The target is a DUF7678 domain-containing protein from Bacillaceae.

Target sequence: MRKIKLNYFPNDSNWVGGTIEDLEFEAKVFDEPSKYGIYGGKVSKLSIDGIANYDRGWEFGEDEPFVKDVVEFLEDSTKRFGGGF

Starting antibody Fv, numbered sequentially along each chain: VH: EVQLQQSGAELVKPGASVKISCKASGYTSTDGVMNWVKQSRGKSLEWIGYIRPRLGLTNYNQRFKGKATLTVDKSSSTAYIQLNSLTSEDSAVYYCARGEIPRPKVMEYWGQGTSVTVSS VL: DIVMTQTTSSLSASLGDRVTISCRASQDVEGDLNWYQQKPDGTVKLLLYYASNLESGVPSRFSGSGSGTDYSLTISNLEPEDIATYYCQQTDSSSWTFGGGTKLEIK

Predicted starting complex, target first:
Amino acid sequence: MRKIKLNYFPNDSNWVGGTIEDLEFEAKVFDEPSKYGIYGGKVSKLSIDGIANYDRGWEFGEDEPFVKDVVEFLEDSTKRFGGGF
Amino acid sequence: EVQLQQSGAELVKPGASVKISCKASGYTSTDGVMNWVKQSRGKSLEWIGYIRPRLGLTNYNQRFKGKATLTVDKSSSTAYIQLNSLTSEDSAVYYCARGEIPRPKVMEYWGQGTSVTVSS
Amino acid sequence: DIVMTQTTSSLSASLGDRVTISCRASQDVEGDLNWYQQKPDGTVKLLLYYASNLESGVPSRFSGSGSGTDYSLTISNLEPEDIATYYCQQTDSSSWTFGGGTKLEIK
Repeated sequence: MRKIKLNYFPNDSNWVGGTIEDLEFEAKVFDEPSKYGIYGGKVSKLSIDGIANYDRGWEFGEDEPFVKDVVEFLEDSTKRFGGGF
Repeated sequence: EVQLQQSGAELVKPGASVKISCKASGYTSTDGVMNWVKQSRGKSLEWIGYIRPRLGLTNYNQRFKGKATLTVDKSSSTAYIQLNSLTSEDSAVYYCARGEIPRPKVMEYWGQGTSVTVSS
Repeated sequence: DIVMTQTTSSLSASLGDRVTISCRASQDVEGDLNWYQQKPDGTVKLLLYYASNLESGVPSRFSGSGSGTDYSLTISNLEPEDIATYYCQQTDSSSWTFGGGTKLEIK
């Protein structure tokens, strides 16, 4: 599994940021599936520095393996109410 | 508390360039975001773009690509905007504004503004 | 770009009044809506972030609400220092945009 770290995950915002294998990512994540969510999930926006960008549709990078890893990580993390990192 | 101090007013001729500084002091994180905002006389605020000081990464409003260049000097905690090929339409007040972790997309701290006047 | 519309460009009210300033986005901004106050001297301050969260040090007479495309700022019990122009801003898209501003005057 690739190494993922969160830099911020505040309680008063849906925006989270972190790194995957030293690449920066930023995502908009909800507690429930978003109508704009990637594959109907909770992640409504995702940017991984230079390799992927989703904003209500893929601009590029959908097939990048880092995408799946970050989305799965964020989906799992948002299920833990009050869980810090 | 974060404080942002901008350089002084500029009076310049058409076709010239100007470089405005914004020095951050107080507690700032390396993961913050420094924004620049333009306000022409009697008009709304207009976002120019941001720079992430830690990475040097930039994001520009498309309307300012080629007009504005954002840079940072991490050793002095100072961000810069350079405006090129100035015309009277560039006459405005320019603000720096900083977002900090955990809310980098929120312009929480603002500089005092720098007036740029382009006249012959 | 997401266009942010503040239909009321200027508003006049009396001290102690309650006023509401509206902001409409051209598309759903999923709660990414901030409010700023610009005093007549040009000083700009954050009031509210992410639609309804009050910035530290901002009086509780300021409040925000809304979702989707429709947002509002409410100021209760107007004070003389509330003379200012109020701007909404979205940060949902990669290109951030402000509303046109609502200038508040006190009679």

All structures and binding changes here are computed predictions, not measurements.

## Variant 1

Suppose someone introduces heavy-chain p.Pro102Trp and light-chain p.Asp28Trp. Pro102 packs against target Pro10, while Asp28 salt-bridges target Lys35 and hydrogen-bonds to target Tyr36 and Arg56. Is that a predicted upgrade for binding?

No, a large downgrade. No reliable complex emerges; added bulk or the lost charge may be responsible.

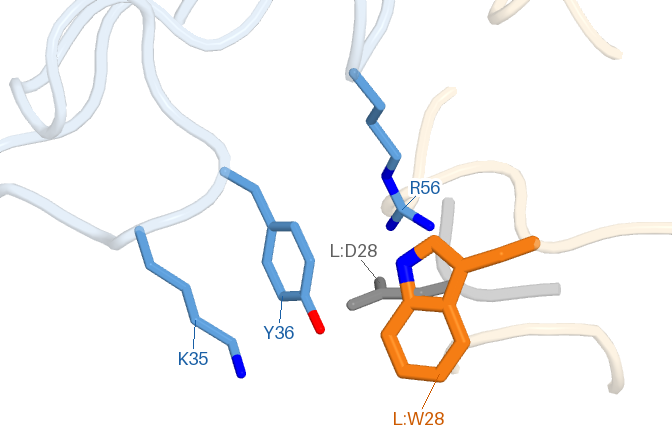
Light-chain p.Asp28Trp beside target Lys35, Tyr36 and Arg56, with the old side chain gray, the new orange and target residues blue. The close-ups each come from a single predicted structure, whose polar contacts are dashed; the description keeps to bonds found in a majority of the models.

## Variant 2

Heavy-chain Pro104 rests against target Tyr8, and light-chain Val29's backbone hydrogen-bonds to target Lys28. Do p.Pro104Gly and p.Val29Ser improve predicted binding?

No, they worsen it. Ser29 keeps the bond, but Gly104 makes no lasting contact, and heavy-chain Arg103 loses its salt bridge to target Asp12. Glycine may loosen CDR-H3.

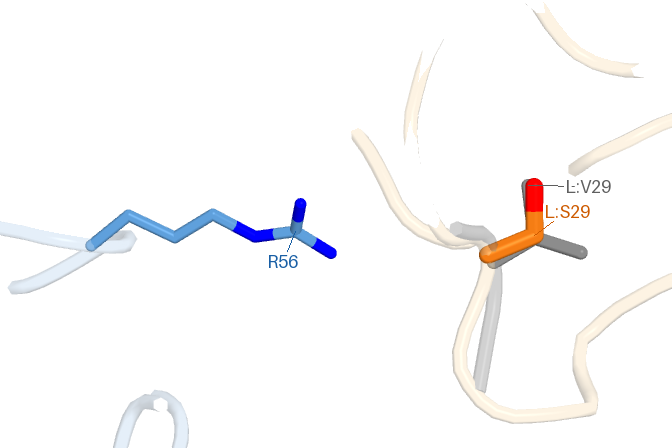
Light-chain p.Val29Ser with target Arg56.

## Variant 3

Heavy-chain Leu55 lies against target Glu24. Light-chain Glu30 salt-bridges target Lys28, hydrogen-bonds to target Ser34 and Ser44, and packs against target Phe30 and Tyr36. How do p.Leu55Tyr and p.Glu30Leu change predicted affinity?

They probably lower it sharply. The binder's placement becomes uncertain, plausibly because leucine cannot sustain glutamate's polar network.

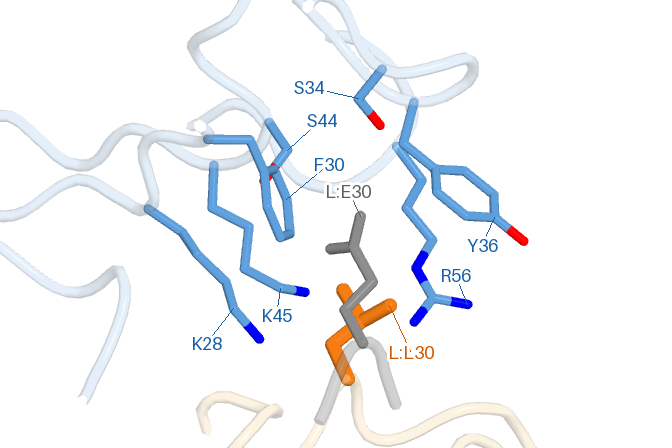
Light-chain p.Glu30Leu among target Lys28, Phe30, Ser34, Tyr36 and Ser44.

## Variant 4

Take heavy-chain p.Leu57Lys with light-chain p.Asp92Leu. Leu57 grazes target Asp49, while Asp92 salt-bridges target Lys28, Lys45 and Arg56. Is this an expected upgrade?

No, a steep downgrade, without a trustworthy pose. Removing an acid from this positive cluster is the likelier cause.

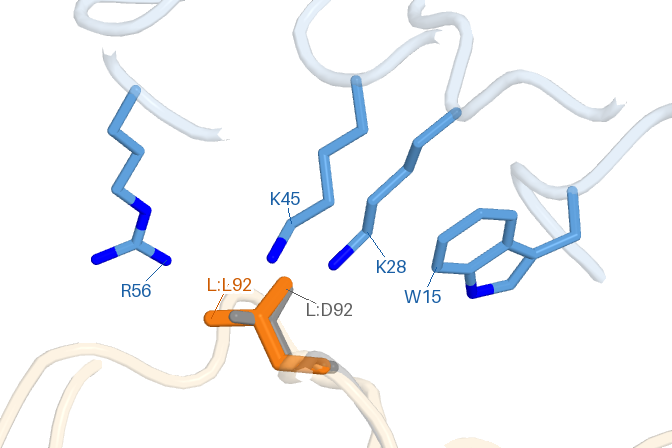
Light-chain p.Asp92Leu on the earlier design's pose, with target Lys28, Lys45 and Arg56.

## Variant 5

Light-chain Glu30 engages target Lys28 and its surroundings, and light-chain framework Tyr49 hydrogen-bonds to target Asp12. Do p.Glu30Pro and p.Tyr49Pro improve modelled binding?

No, they weaken it. Pro30 keeps only a backbone bond to target Lys28 and packing against target Phe30, while Pro49 disengages. The lost polar side chains probably matter.

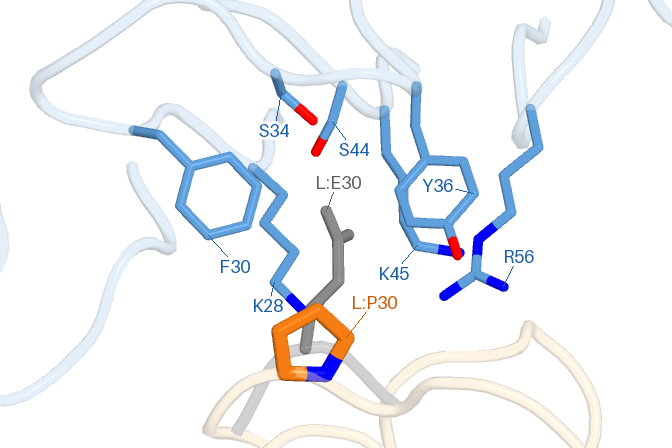
Light-chain p.Glu30Pro among target Lys28, Phe30, Ser34, Tyr36 and Ser44.

## Variant 6

Light-chain Glu30 and Asp92 both salt-bridge target Lys28. What do p.Glu30Asn and p.Asp92Tyr do to predicted affinity?

They probably cut it severely. No dependable complex forms, suggesting that neutral polar groups cannot replace both charges.

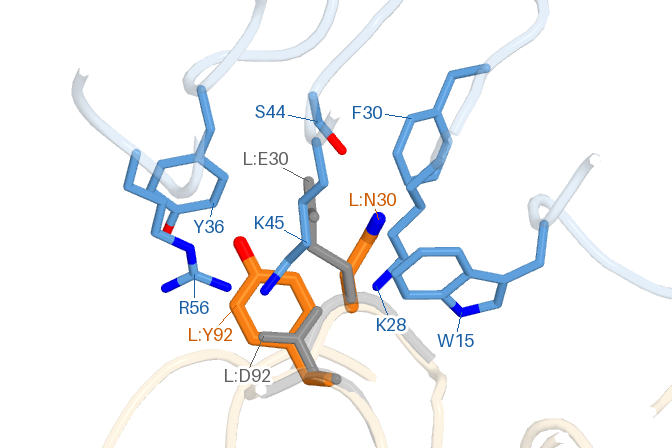
Light-chain p.Glu30Asn and p.Asp92Tyr on the earlier design's pose, with target Lys28, Lys45 and Arg56.

## Variant 7

Suppose the heavy chain receives p.Leu57Lys and p.Arg103Phe. Leu57 brushes target Asp49, and Arg103 salt-bridges target Asp12. Is that a predicted upgrade?

Yes, and both mutations enter the running best. Lys57 salt-bridges target Glu24 and Asp49, while Phe103 packs against target Pro10, Asp12, Ser13 and Gly83 through Phe85. Charge pairing and aromatic packing may both help. Lys57's presence here also points to p.Asp92Leu as variant 4's problem.

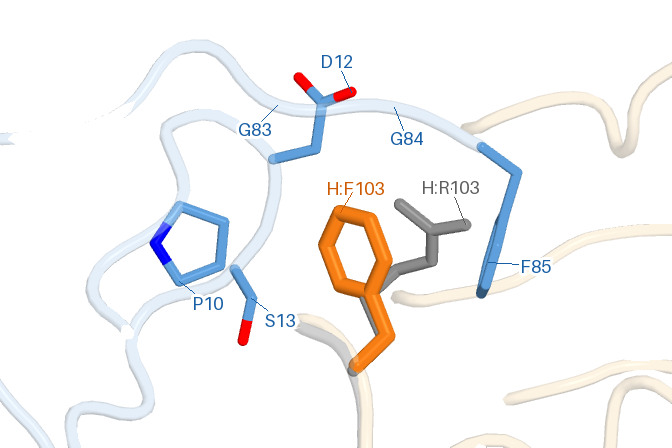
Heavy-chain p.Arg103Phe with target Pro10, Asp12, Ser13 and Phe85.

## Variant 8

In the light chain, Glu30 pairs with target Lys28, and Tyr50 lies against target Ser13 and Trp15. Do p.Glu30Leu and p.Tyr50Thr improve predicted binding?

No, they make it far worse. Leu30 preserves packing but no polar bonds, and Thr50 merely hydrogen-bonds to target Asp12's backbone. Shape alone seems insufficient at light-chain 30.

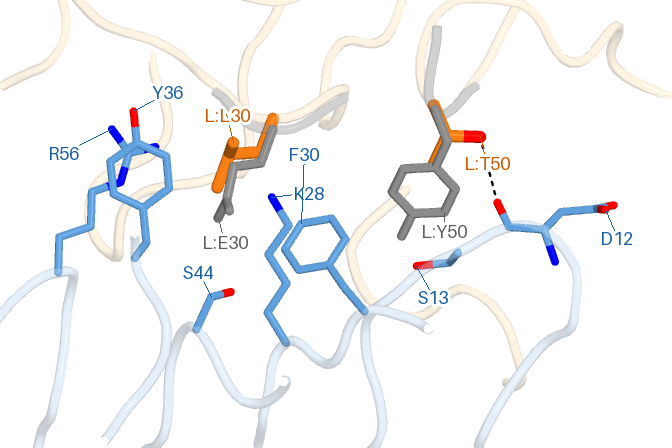
Light-chain p.Glu30Leu and p.Tyr50Thr with target Asp12, Ser13, Lys28, Phe30 and Tyr36.

## Variant 9

Light-chain Asp32 salt-bridges target Lys28 and hydrogen-bonds to target Trp15; light-chain Asn53 skims target Asp12. How do p.Asp32Gly and p.Asn53Tyr change expected affinity?

They probably lower it greatly. Tyr53 packs against target Asp12, but Gly32 hardly reaches target Lys28. The missing carboxylate likely outweighs the added packing.

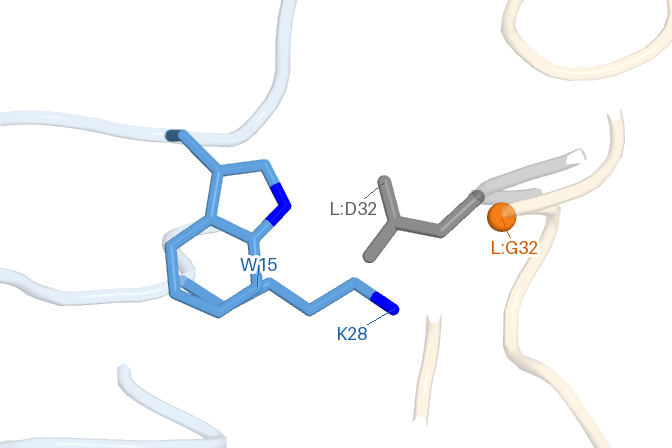
Light-chain p.Asp32Gly with target Trp15 and Lys28.

## Variant 10

Consider light-chain p.Asp32Tyr and p.Asn53Arg, at those same positions facing target Trp15, Lys28 and Asp12. Is this a predicted upgrade?

No, a major downgrade, with no convincing pose. Tyrosine removes the charge and may crowd the site, though arginine could contribute too.

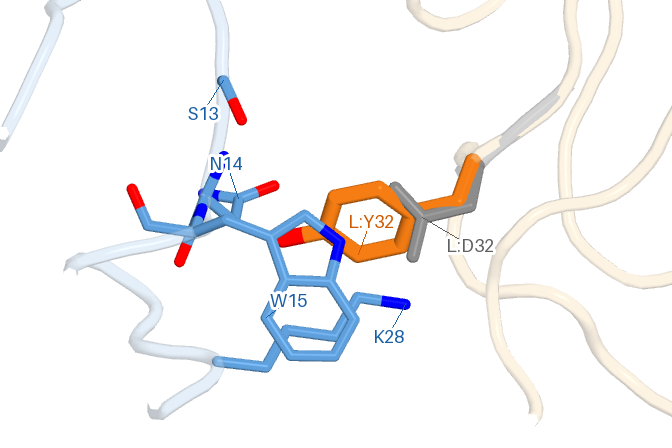
Light-chain p.Asp32Tyr on the earlier design's pose, with target Trp15 and Lys28.

## Variant 11

Heavy-chain Pro104 contacts target Tyr8, while heavy-chain Lys105 touches target Trp15 and salt-bridges target Glu26. Do p.Pro104Met and p.Lys105Asn improve computed binding?

Yes, and both join the running best. Met104 and heavy-chain Ile101 now pack against target Pro10, heavy-chain Asp31 engages target Tyr8, and Asn105 only grazes target Trp15. A better-seated CDR-H3 may outweigh the lost salt bridge, though neither mutation is tested alone.

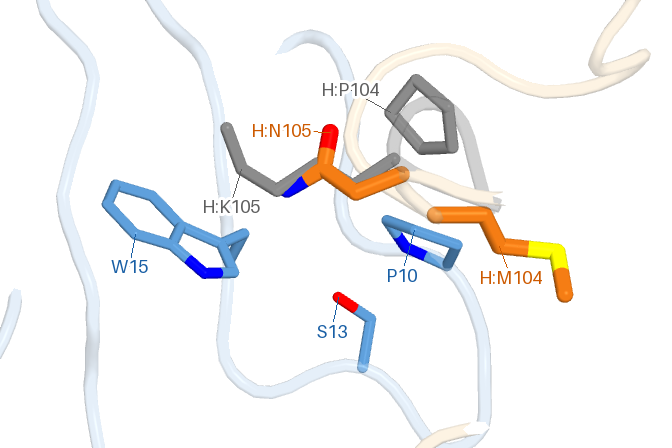
Heavy-chain p.Pro104Met and p.Lys105Asn with target Pro10, Ser13 and Trp15, the old binder overlaid on the new pose.

## Variant 12

Light-chain Tyr50 packs against target Asp12 and Ser13, hydrogen-bonding to the latter; light-chain Thr91 brushes target Trp15. How do p.Tyr50Asp and p.Thr91Ser change predicted affinity?

They probably reduce it sharply. Asp50 makes only faint contact and Ser91 nothing stable. Target Asp12 may repel the new acid.

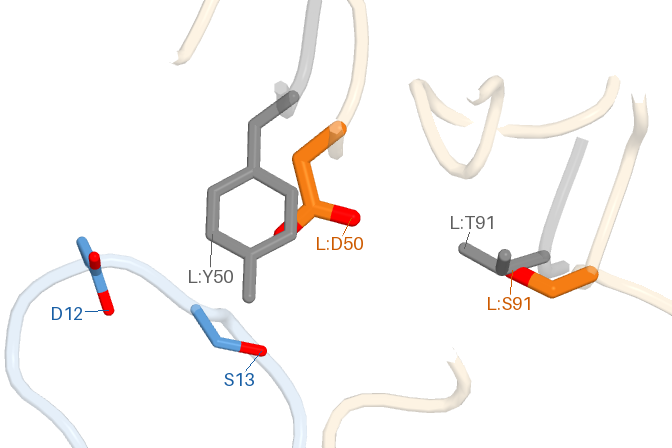
Light-chain p.Tyr50Asp and p.Thr91Ser with target Asp12 and Ser13.

## Variant 13

Suppose someone makes light-chain p.Asp28Leu and p.Glu30Asp. Asp28 hydrogen-bonds to target Tyr36, and Glu30 reaches target Lys28, Ser34 and Ser44. Is that a modelled upgrade?

No, a large downgrade. Leu28 only packs against target Tyr36, while Asp30 trades its network for a salt bridge to target Arg56. Reach apparently matters alongside charge.

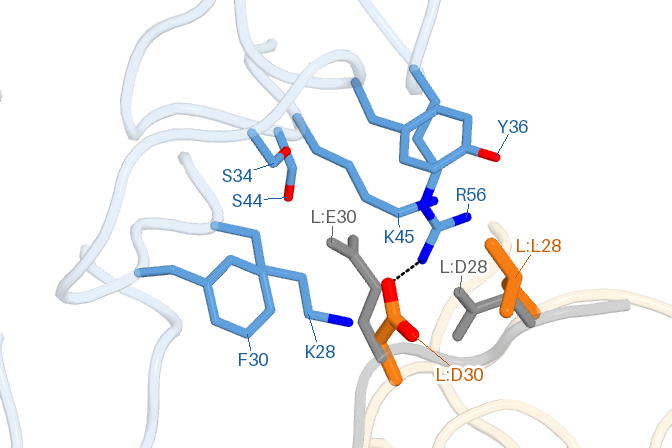
Light-chain p.Asp28Leu and p.Glu30Asp with target Lys28, Ser34, Tyr36, Ser44 and Arg56.

## Variant 14

Heavy-chain Pro102 now rests on target Tyr8, and light-chain Tyr50 hydrogen-bonds to target Ser13. Do p.Pro102Gly and p.Tyr50Trp improve predicted binding?

No, they make it much worse. Gly102 barely reaches the target, and Trp50 packs against target Asp12 and Ser13 without the hydrogen bond. A floppier CDR-H3 may share the blame.

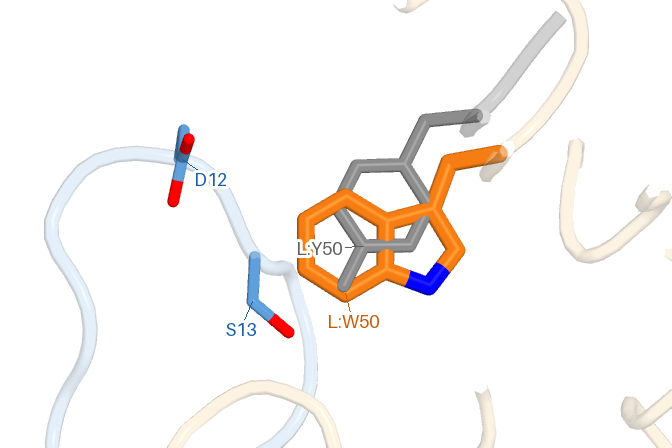
Light-chain p.Tyr50Trp with target Asp12 and Ser13.

## Variant 15

Light-chain Asp32 bonds to target Trp15 and Lys28, while light-chain Tyr50 covers target Asp12 and Ser13. How do p.Asp32Glu and p.Tyr50Arg change expected affinity?

They probably leave it about unchanged, so the running best stays. Glu32 hydrogen-bonds to target Asn14 and Trp15 but loses the salt bridge to target Lys28. Arg50 packs against target Asp12 and bonds to its backbone. Gains and losses may cancel.

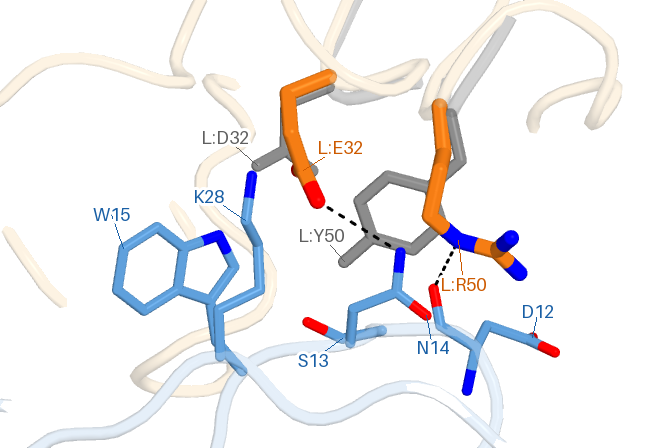
Light-chain p.Asp32Glu and p.Tyr50Arg with target Asp12, Asn14, Trp15 and Lys28.

## Variant 16

Take heavy-chain p.Ile101Phe with light-chain p.Thr91Ala. Ile101 packs against target Pro10, and Thr91 skims target Trp15. Is this a predicted upgrade?

No, a steep downgrade. Ala91 still skims, but Phe101 shifts to target Tyr8, and heavy-chain Phe103 loses contacts with target Pro10, Ser13 and Trp15. The added ring may dislodge its neighbor.

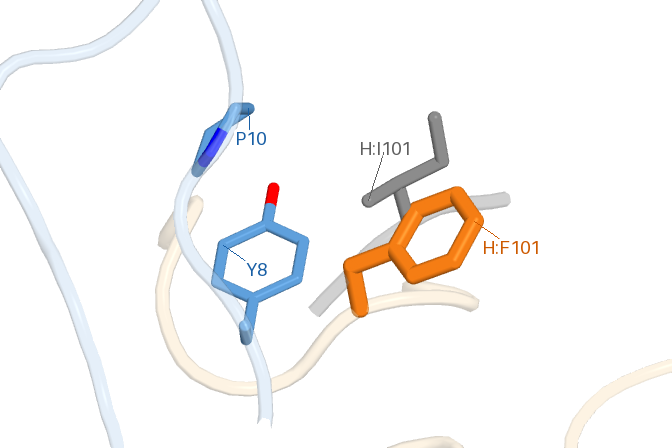
Heavy-chain p.Ile101Phe with target Tyr8 and Pro10.

## Variant 17

Heavy-chain Asp31 hydrogen-bonds to target Tyr8, and light-chain Tyr50 to target Ser13. Do p.Asp31Asn and p.Tyr50Arg improve computed binding?

Yes, and both enter the running best. Asn31 only brushes target Tyr8. Arg50 bonds to target Asp12's backbone, and it joins heavy-chain Met104 and light-chain Tyr49 in packing against that residue. Positive charge may suit this acidic loop, with Glu32 possibly masking the benefit in variant 15, but Asn31 could also contribute.

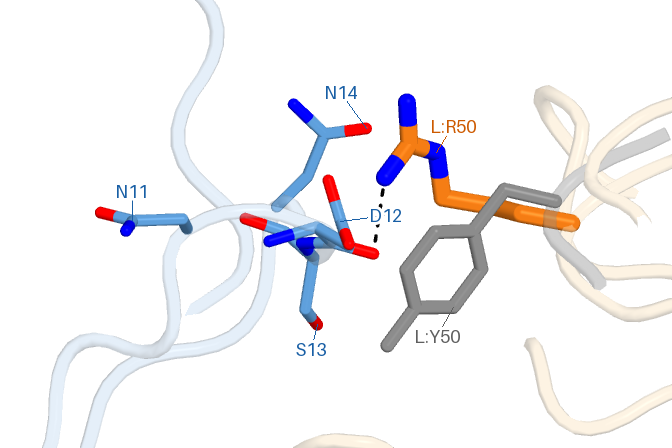
Light-chain p.Tyr50Arg with target Asn11, Asp12, Ser13 and Asn14.

## Variant 18

Heavy-chain Phe103 now packs against target Tyr8, Pro10, Trp15, Val16, Gly17 and Glu26, while heavy-chain Met104 covers target Pro10 and Asp12. How do p.Phe103Arg and p.Met104Arg change predicted affinity?

They probably lower it greatly. Arg103 merely grazes target Asp12, and Arg104 salt-bridges target Glu26, which heavy-chain Arg52 releases. That exchange seems a poor substitute for broad nonpolar packing.

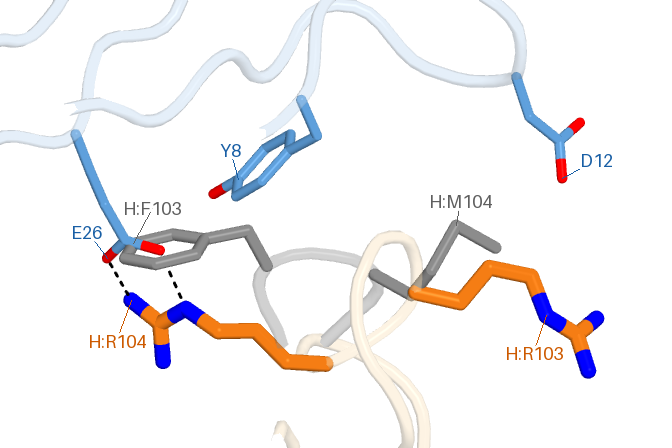
Heavy-chain p.Phe103Arg and p.Met104Arg with target Tyr8, Asp12 and Glu26, the old binder overlaid on the new pose.

## What the target wants

Variant 17 is the overall best, with a confidently modelled interface and far better predicted binding than the start. It carries heavy-chain p.Asp31Asn, p.Leu57Lys, p.Arg103Phe, p.Pro104Met and p.Lys105Asn, plus light-chain p.Tyr50Arg.

Final sequence: VH: EVQLQQSGAELVKPGASVKISCKASGYTSTNGVMNWVKQSRGKSLEWIGYIRPRLGKTNYNQRFKGKATLTVDKSSSTAYIQLNSLTSEDSAVYYCARGEIPFMNVMEYWGQGTSVTVSS VL: DIVMTQTTSSLSASLGDRVTISCRASQDVEGDLNWYQQKPDGTVKLLLYRASNLESGVPSRFSGSGSGTDYSLTISNLEPEDIATYYCQQTDSSSWTFGGGTKLEIK

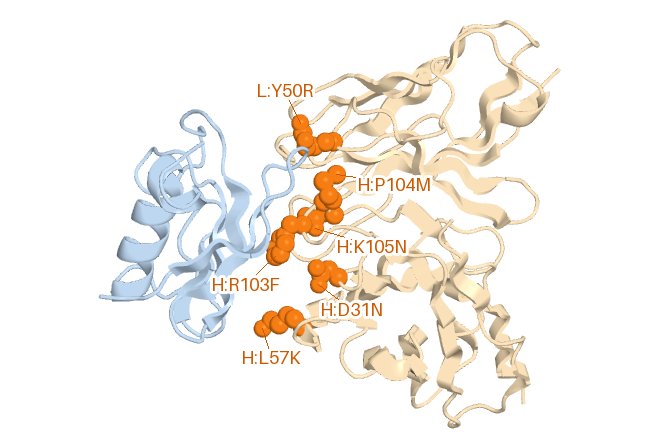
The final complex, with the target pale blue, the binder pale orange and side chains that differ from the start as orange spheres.

The predictions favor light-chain Asp28, Glu30, Asp32 and Asp92 facing the target's basic Lys28, Lys35, Lys45 and Arg56. They favor nonpolar heavy-chain Ile101, Pro102, Phe103 and Met104 over target Tyr8, Pro10 and Trp15. Near the target's acids they favor positive side chains: heavy-chain Arg52 by target Glu26, heavy-chain Lys57 by target Asp49, and light-chain Arg50, supported by Tyr49, by target Asp12.

Because mutations come in pairs, individual effects remain inferences. Still, the predictions disfavor neutralizing those light-chain acids, shortening light-chain Glu30, placing an acid at light-chain 50, and introducing glycine, extra rings at 101 or 102, or paired arginines into the heavy chain's CDR-H3 tip.